The surface this nanobody covered on its target, an ECF-subfamily RNA polymerase sigma-70 factor from Ilumatobacter, was largely helical, with nonpolar and aromatic side chains bordered by charged ones.

Target sequence: MEPNTRVMRSMVVQVTENHDGSATGGTPTTSAATTATTADAAPATRLRTDDFDEFCVAVQPSLARALALTLNDAELGRDAAAEGLTRAWARWSSVSAMDNPAGWVYRVGLNWARSRLRKRRREVSTAFPPDRSRTSAAIDGYDDAVAGALARLSPDHRAVVVARYYLDWSEAATAAALEVPAGTVKSRLSRALERLDDDLRSDG

Starting binder: QLQLVESGGGLVQAGGSLRLSCTASGSRSIMGWFRQGPGKEREFVAYIIILVGRTYYADSVKGRFTISRDNAKNTLYLQMNSLKSEDTAVYYCAAWRLRSSEPDVWGKGTRVTVSS

Predicted complex (target, then binder):
Amino acid sequence: MEPNTRVMRSMVVQVTENHDGSATGGTPTTSAATTATTADAAPATRLRTDDFDEFCVAVQPSLARALALTLNDAELGRDAAAEGLTRAWARWSSVSAMDNPAGWVYRVGLNWARSRLRKRRREVSTAFPPDRSRTSAAIDGYDDAVAGALARLSPDHRAVVVARYYLDWSEAATAAALEVPAGTVKSRLSRALERLDDDLRSDG
Amino acid sequence: QLQLVESGGGLVQAGGSLRLSCTASGSRSIMGWFRQGPGKEREFVAYIIILVGRTYYADSVKGRFTISRDNAKNTLYLQMNSLKSEDTAVYYCAAWRLRSSEPDVWGKGTRVTVSS
Repeated sequence: MEPNTRVMRSMVVQVTENHDGSATGGTPTTSAATTATTADAAPATRLRTDDFDEFCVAVQPSLARALALTLNDAELGRDAAAEGLTRAWARWSSVSAMDNPAGWVYRVGLNWARSRLRKRRREVSTAFPPDRSRTSAAIDGYDDAVAGALARLSPDHRAVVVARYYLDWSEAATAAALEVPAGTVKSRLSRALERLDDDLRSDG
Repeated sequence: QLQLVESGGGLVQAGGSLRLSCTASGSRSIMGWFRQGPGKEREFVAYIIILVGRTYYADSVKGRFTISRDNAKNTLYLQMNSLKSEDTAVYYCAAWRLRSSEPDVWGKGTRVTVSS
């Protein structure tokens, strides 16, 4: 495990002292809100429909934001999340059996969005080279350096940063979700963090 | 040099609210708040991973404190509600890089006193 890539989780764990100890009581998590499902012996079709609805409520906001950050485009990110969830519904029996269904949705949404960006870029670039200034229109004021630094990463590097630090997935879970080797996640993250540090250097 | 300047500390009655600010002269990937109560070790309060907007809280403040950031002003906030006497401390703004396991820049602190 790279210590630098997990510094925030390590600090939280060290401060709380509850993370690995699995102590009884008082360990609240945001995911605890997803527990309202009935355990009724209803037909399998109804249970799967309710299960999918609960899944969407639980993950849609975080996946939409994760894809927006990865794509540097809020509207495209929302559309990518919606597309990934639509495709997950069509394949819910297999997606729900995965270790990380949200990871599957993220990857499918990201791939869909990238395909749309390639088509859109071809249509625009028939006359002009790409205009990079458009993608940073939502970034204002003095915090532009941090948002700009993330936006300047390659899409593949942004995906691993967002998965690791926004979605809080492990290196292994990120690798599984993006269907790349764990070594690829490690190298992409290492390069991404180096570039972020260079862009955010306060001394110059 | 990156510099962090806290403000907003003061005296407040238990059950009250207070908002701390931290203005930064530069950027880091992570910013957060720590506190040191009388005769105690400095302890973690909250942090935000600025790149992605993800926040984390110590159990003792979860639900009562909210960390946030104004991107335009490069200013970090800590909204403290339902204050208790044990929240009395000097509050420090801190910043660090994602590659670091600990803060590398600290503010001078702002004092919060919660009277019962």

Residues are numbered sequentially along each chain, without an antibody numbering scheme. At the start, binder residues I49 to V52 lay across the target's L69, V146, L150, Y165, Y166 and L196. Binder residues R97 to R99 met the target's Y165, L193 and D197, while binder F44 reached target V15.

All structures and outcomes here were computed rather than measured, and real binding may differ. Each candidate carried one substitution and was compared with the running best, initially the starting binder.

## Candidate 1: position 99

Once R to L at position 99 was introduced, the predicted interaction with the target weakened. Binder R99 had rested against target L193. Leucine might seem a natural partner for another leucine, but the variant could not be placed reliably, suggesting that arginine's length or charge mattered. R99 stayed.

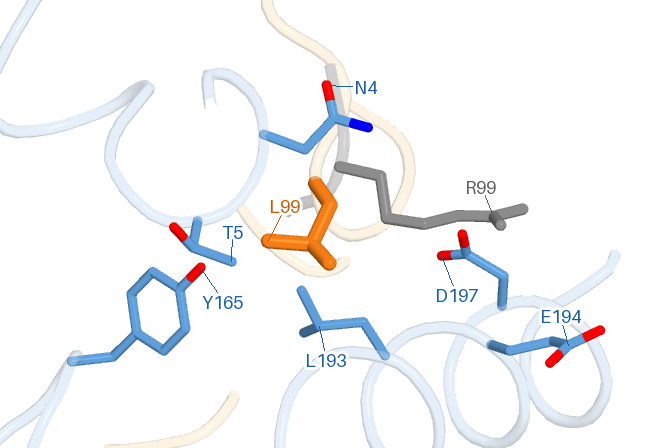
R to L at position 99, laid onto the earlier pose near target L193, E194 and D197, with the old side chain gray, the new one orange and target residues blue. These views use one predicted model apiece and draw its polar contacts as dashes; the text follows the consensus of the predictions, so the two can differ.

## Candidate 2: position 54

Computed against the running best, R to K at position 54 came out positive for binding. Binder R54 had leaned on target Y166, hydrogen-bonded to its backbone and formed a salt bridge with target D168. In a shifted pose, lysine kept both Y166 interactions but lacked the salt bridge, so the contacts did not explain the gain. K54 was carried forward.

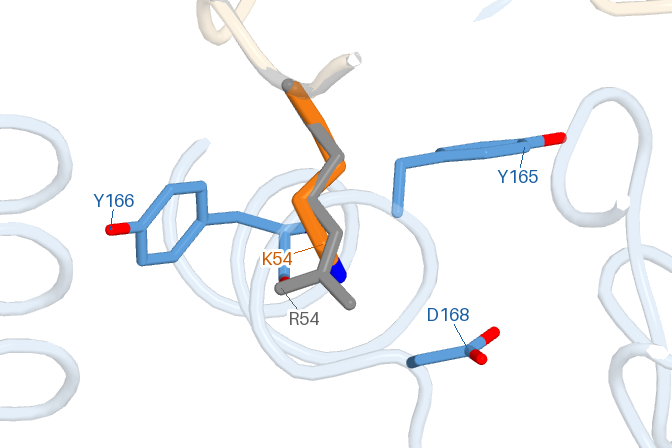
R to K at position 54 beside target Y165, Y166 and D168, with the old binder laid onto the new pose.

## Candidate 3: position 27

With S to V at position 27, the running best was roughly matched in predicted binding. Binder S27 had only grazed target A145 and L200, whereas valine settled against L200 as the pose moved. The nonpolar pairing made chemical sense but brought no clear advantage, and S27 was retained.

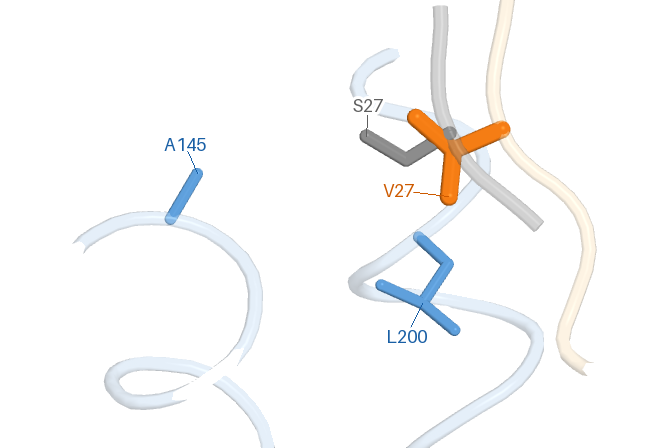
S to V at position 27 near target A145 and L200.

## Candidate 4: position 99

When introduced into the K54 binder, R to L at position 99 severely impaired modelled binding. Arginine had again lain against target L193, and the leucine variant again had no dependable placement. A shorter, purely nonpolar side chain apparently could not do the same job, so R99 remained.

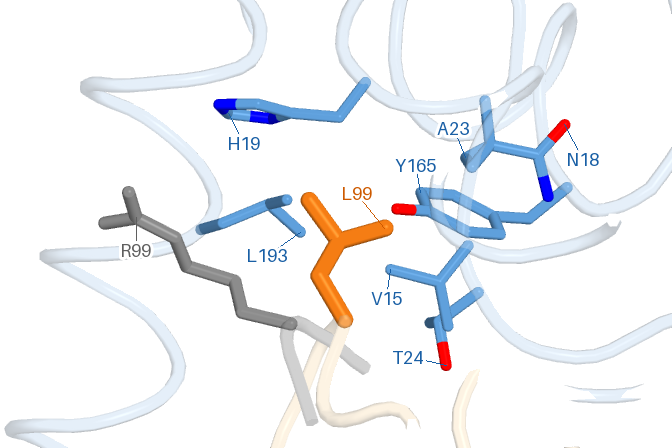
R to L at position 99, laid onto the earlier pose, with target residues including Y165 and L193.

## Candidate 5: position 28

R to E at position 28 left the binder about as potent as the running best in the prediction. Binder R28 had brushed target V146, L200 and S202. In the shifted pose, glutamate formed a salt bridge with target R201, which also gained contacts with binder R97 and D104. However, E28 sat near the negatively charged target D197, and repulsion may have offset the attraction. R28 was kept.

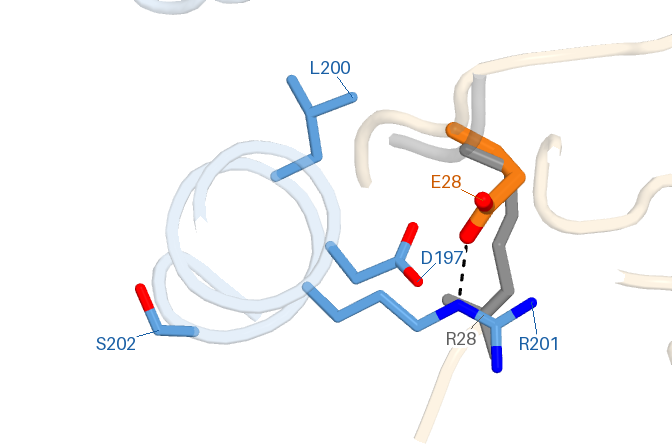
R to E at position 28 among target D197, L200, R201 and S202.

## Candidate 6: position 53

As I read the prediction, G to L at position 53 was a loss for binding. Binder G53 had made no consistent contact. Leucine reached target G141 and Y142, as did binder N71 in the altered pose. Glycine permits backbone shapes that other residues resist, so the added contacts may have come at the cost of loop strain. G53 stayed.

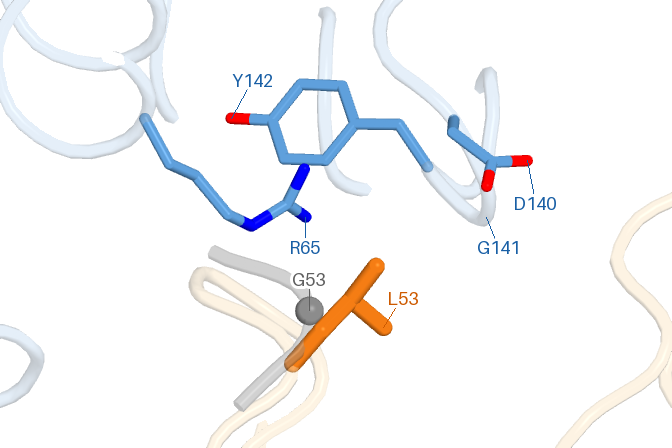
G to L at position 53 near target R65, G141 and Y142.

## Candidate 7: position 102

Once E to Y at position 102 was made, the modelled interaction persisted essentially unaltered. Binder E102 had lacked a regular partner. With the pose adjusted, tyrosine lay against target P3, T5 and M8 and hydrogen-bonded to the P3 backbone. Contacts so near a chain end, which is often mobile, may have been worth little. The substitution was dropped.

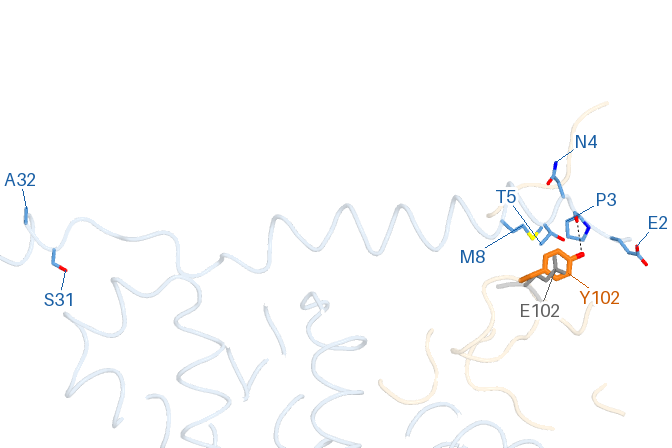
E to Y at position 102 beside target P3, T5 and M8.

## Candidate 8: position 50

For I to V at position 50, the computed outcome for binding was flat. Both side chains touched target V146, suggesting that isoleucine's extra carbon was dispensable. The pose moved and binder V52 picked up a backbone hydrogen bond with target R65, without a net benefit. I50 was retained.

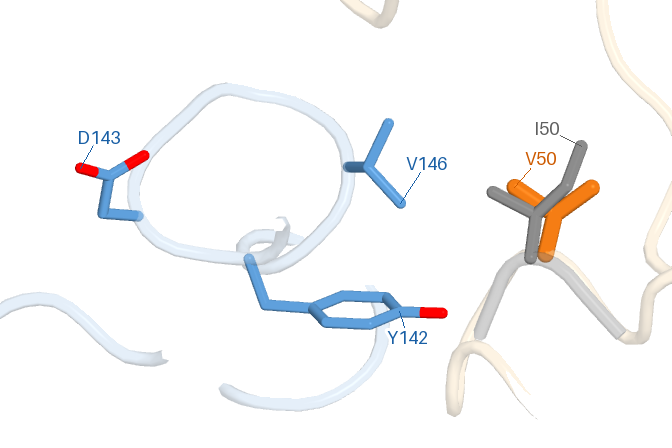
I to V at position 50 near target Y142, D143 and V146.

## Candidate 9: position 49

With I to P at position 49, the running best remained by far the better predicted binder. Binder I49 had made only light contact with target Y165, yet the proline variant could not be positioned with confidence. Proline restricts the backbone and removes its amide hydrogen, which may have distorted the neighbouring contact residues. I49 stayed.

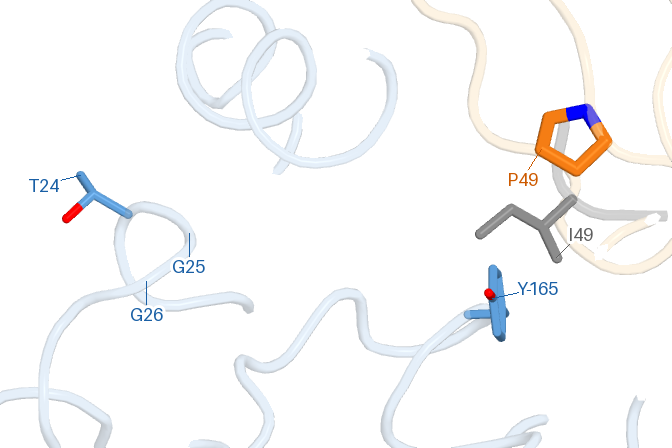
I to P at position 49 with target T24, G25, G26 and Y165.

## Candidate 10: position 30

When introduced into this binder, I to Y at position 30 greatly impaired predicted binding. Binder I30 had no persistent target contact, and the variant gave no trustworthy pose, so contacts offered no explanation. Isoleucine may have supported the binder's own loops in a way that a bulky ring could not. I30 was kept.

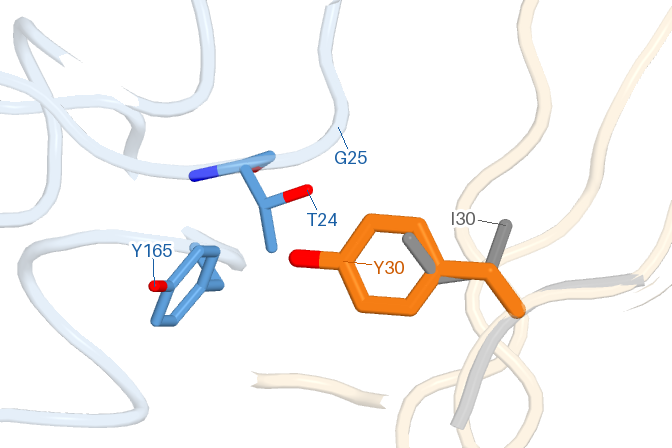
I to Y at position 30, laid onto the earlier pose near target T24, G25 and Y165.

## Candidate 11: position 98

L to V at position 98 was predicted to render the binder far less potent. Binder L98 had spanned target Y165 and L193, and with valine no convincing arrangement emerged. Valine is also nonpolar, but it is shorter and branches closer to the backbone, so it probably could not fill that space. L98 remained.

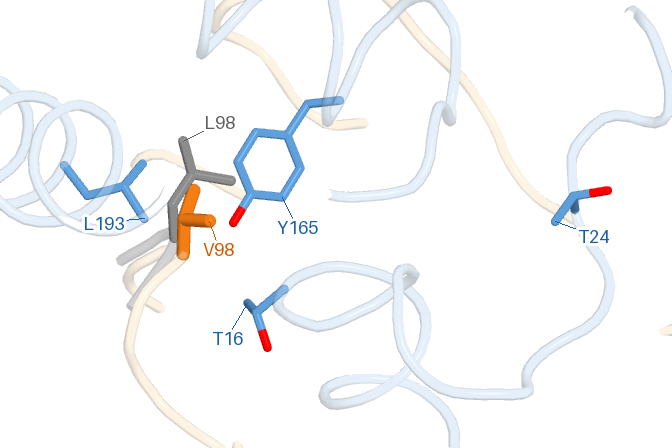
L to V at position 98 near target Y165 and L193.

## Candidate 12: position 30

I to Q at position 30 amounted to a loss for modelled binding. Neither residue held a lasting contact with the target, although the pose changed and binder V52 gained a backbone hydrogen bond with target R65. Since both glutamine and tyrosine fared worse, the binder's own structure may have favored an aliphatic side chain here. I30 stayed.

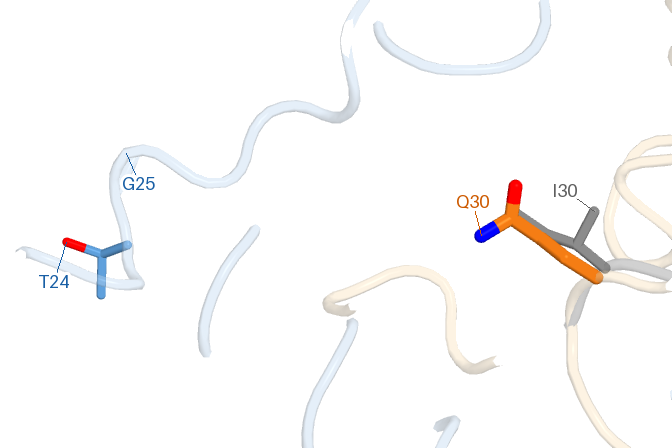
I to Q at position 30 with target T24 and G25.

## Candidate 13: position 51

Once L to V at position 51 was introduced, the predicted interaction strengthened. Binder L51 had touched target V146, L150 and L196, of which valine kept only L196. As the pose shifted, binder P103 met target M8, binder V52 left target L69, and binder R99 approached the like-charged target R201. These mixed changes gave no simple explanation, though a smaller side chain may have let the binder seat better overall. V51 joined K54 in the running best.

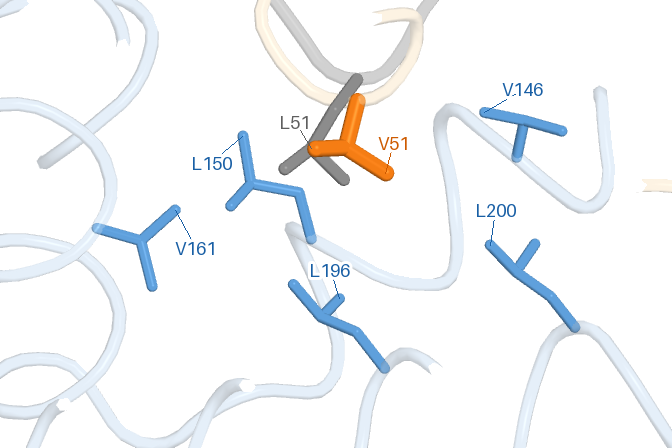
L to V at position 51 among target V146, L150, V161, L196 and L200.

## Candidate 14: position 99

Computed against the new running best, R to L at position 99 was strongly negative for binding. Binder R99 now lay along target L193 and E194 and formed a salt bridge with D197, despite the nearby positive charge of target R201. Leucine could not supply that bridge, and its variant had no reliable pose. Arginine's combination of reach and polarity seemed important in every background tried, and it was kept.

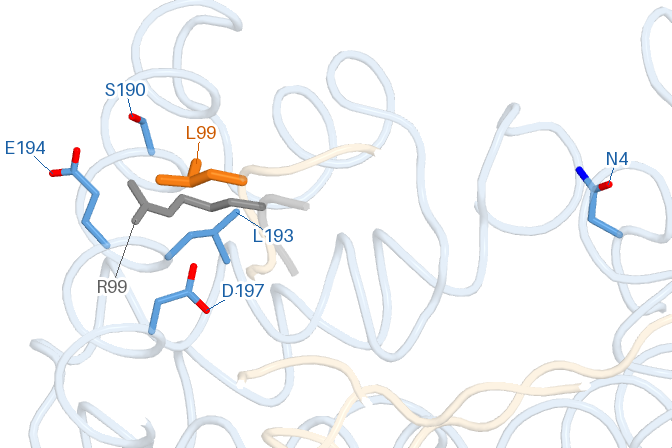
R to L at position 99 beside target L193, E194 and D197.

## Candidate 15: position 101

With S to V at position 101, the running best was about equalled as a predicted binder. Binder S101 had skimmed target M8. Valine instead met target P3 and V7, and the shifted pose brought binder F34 against target M11. Extra contact near the target's N terminus again seemed to add little, and S101 stayed.

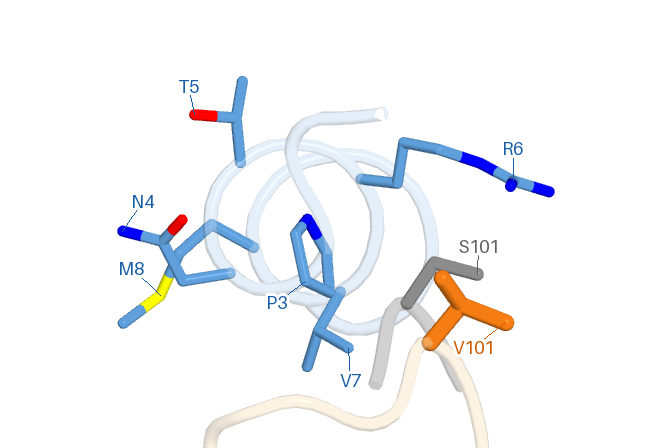
S to V at position 101 near target P3, V7 and M8.

## Candidate 16: position 102

When introduced, E to T at position 102 had no appreciable effect on modelled binding. Binder E102 by now rested on target M8, a contact that threonine gave up. The pose also moved binder R99 away from target R201, perhaps compensating by easing repulsion. E102 was retained.

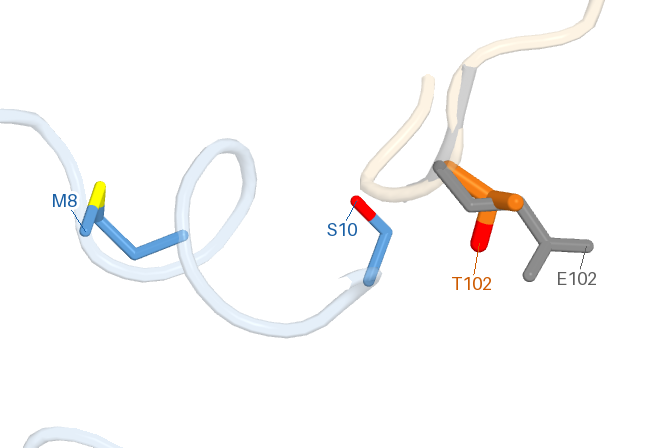
E to T at position 102 with target M8 and S10.

## Candidate 17: position 97

R to G at position 97 was predicted to render the binder more potent than the running best. Binder R97 had pressed against target D197 but also sat near the positive target R201. Glycine scarcely reached D197. Binder S27 traded its packing against target L200 for hydrogen bonds to the backbones of L200 and S202.

Removing bulk and charge may have let the target's C-terminal stretch settle against the binder. Any electrostatic relief was probably partial, since binder R28 came near target R201 as binder R99 ceased to be close to it. G97 was carried forward.

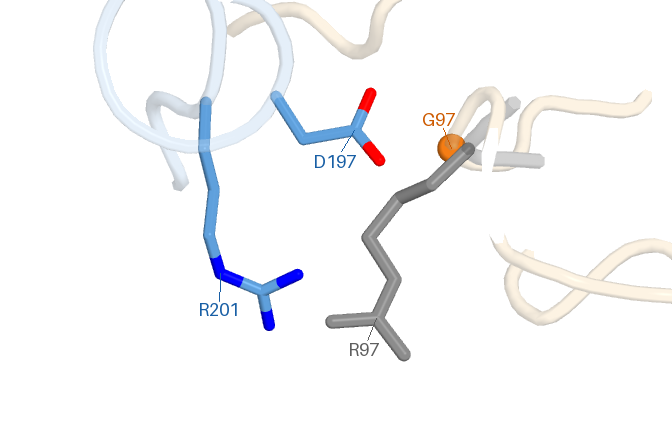
R to G at position 97 beside target D197 and R201.

## Candidate 18: position 103

By my reading, P to E at position 103 was a large predicted loss for binding. Binder P103 had lightly touched target M8, and glutamate found no stable partner. The pose shifted, and binder S27 and R28 lost their hydrogen bonds to the target's C-terminal backbone. New contacts, including binder F34 with target M11 and binder N71 with target D144, apparently did not compensate. Proline's rigidity may have held its loop in shape, and P103 stayed.

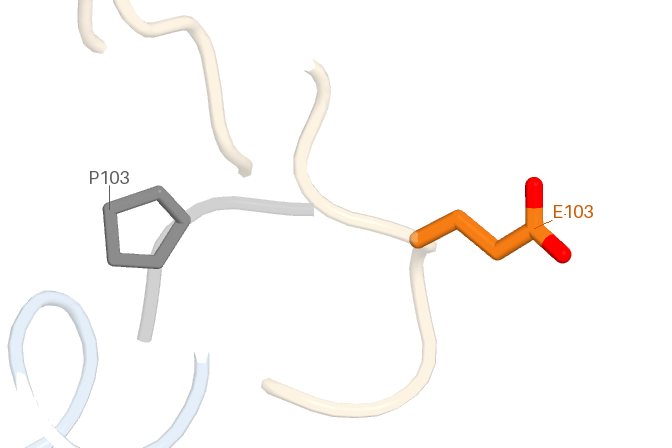
P to E at position 103, with the old binder laid onto the new pose and no target residue close enough to be drawn.

## The resulting design

The overall best was candidate 17, which combined R to K at position 54, L to V at position 51 and R to G at position 97. Its predicted binding was far better than that of the start, with moderate confidence in the modelled interface.

Final binder: QLQLVESGGGLVQAGGSLRLSCTASGSRSIMGWFRQGPGKEREFVAYIIIVVGKTYYADSVKGRFTISRDNAKNTLYLQMNSLKSEDTAVYYCAAWGLRSSEPDVWGKGTRVTVSS

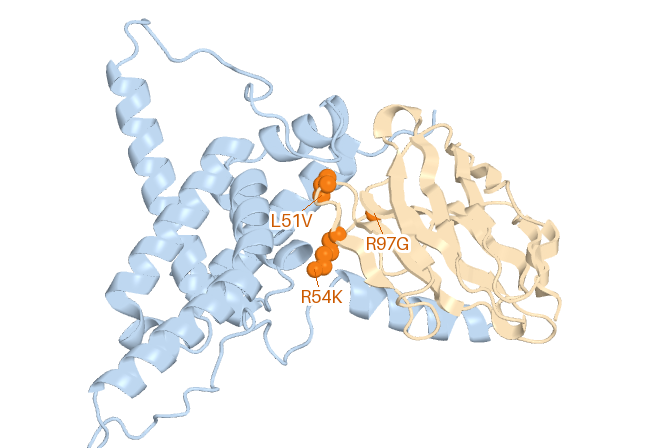
The whole final complex, with the target pale blue, the binder pale orange and the side chains that differ from the start as orange spheres.

## What the target wanted

The predictions favored aliphatic side chains at the centre of the interface. In the final complex, binder I49 met target Y165, I50 met V146, V51 met L196 and L200, and V52 met L69, Y165 and Y166. Binder L98 lay against target Y165, L193 and L196. The preferred size depended on the site: valine was favored over leucine at 51, tolerated at 50 and strongly disfavored at 98.

Around that centre, the predictions favored long, positive side chains facing acidic residues. Binder K54 held target Y166 and, in the final pose, formed a salt bridge with D168, while binder R99 paired with target D197. Glycine was preferred to arginine at binder position 97, near target R201, and was accompanied by hydrogen bonds from binder S27 to the target's C-terminal backbone.

Extra contact with the target's N-terminal region through binder positions 101 and 102 earned no clear predicted benefit. The substitutions to avoid, according to the predictions, were leucine at 99, valine at 98, and those likely to disturb the binder's own shape even where it hardly met the target: tyrosine or glutamine at 30, proline at 49, leucine at 53 and glutamate at 103.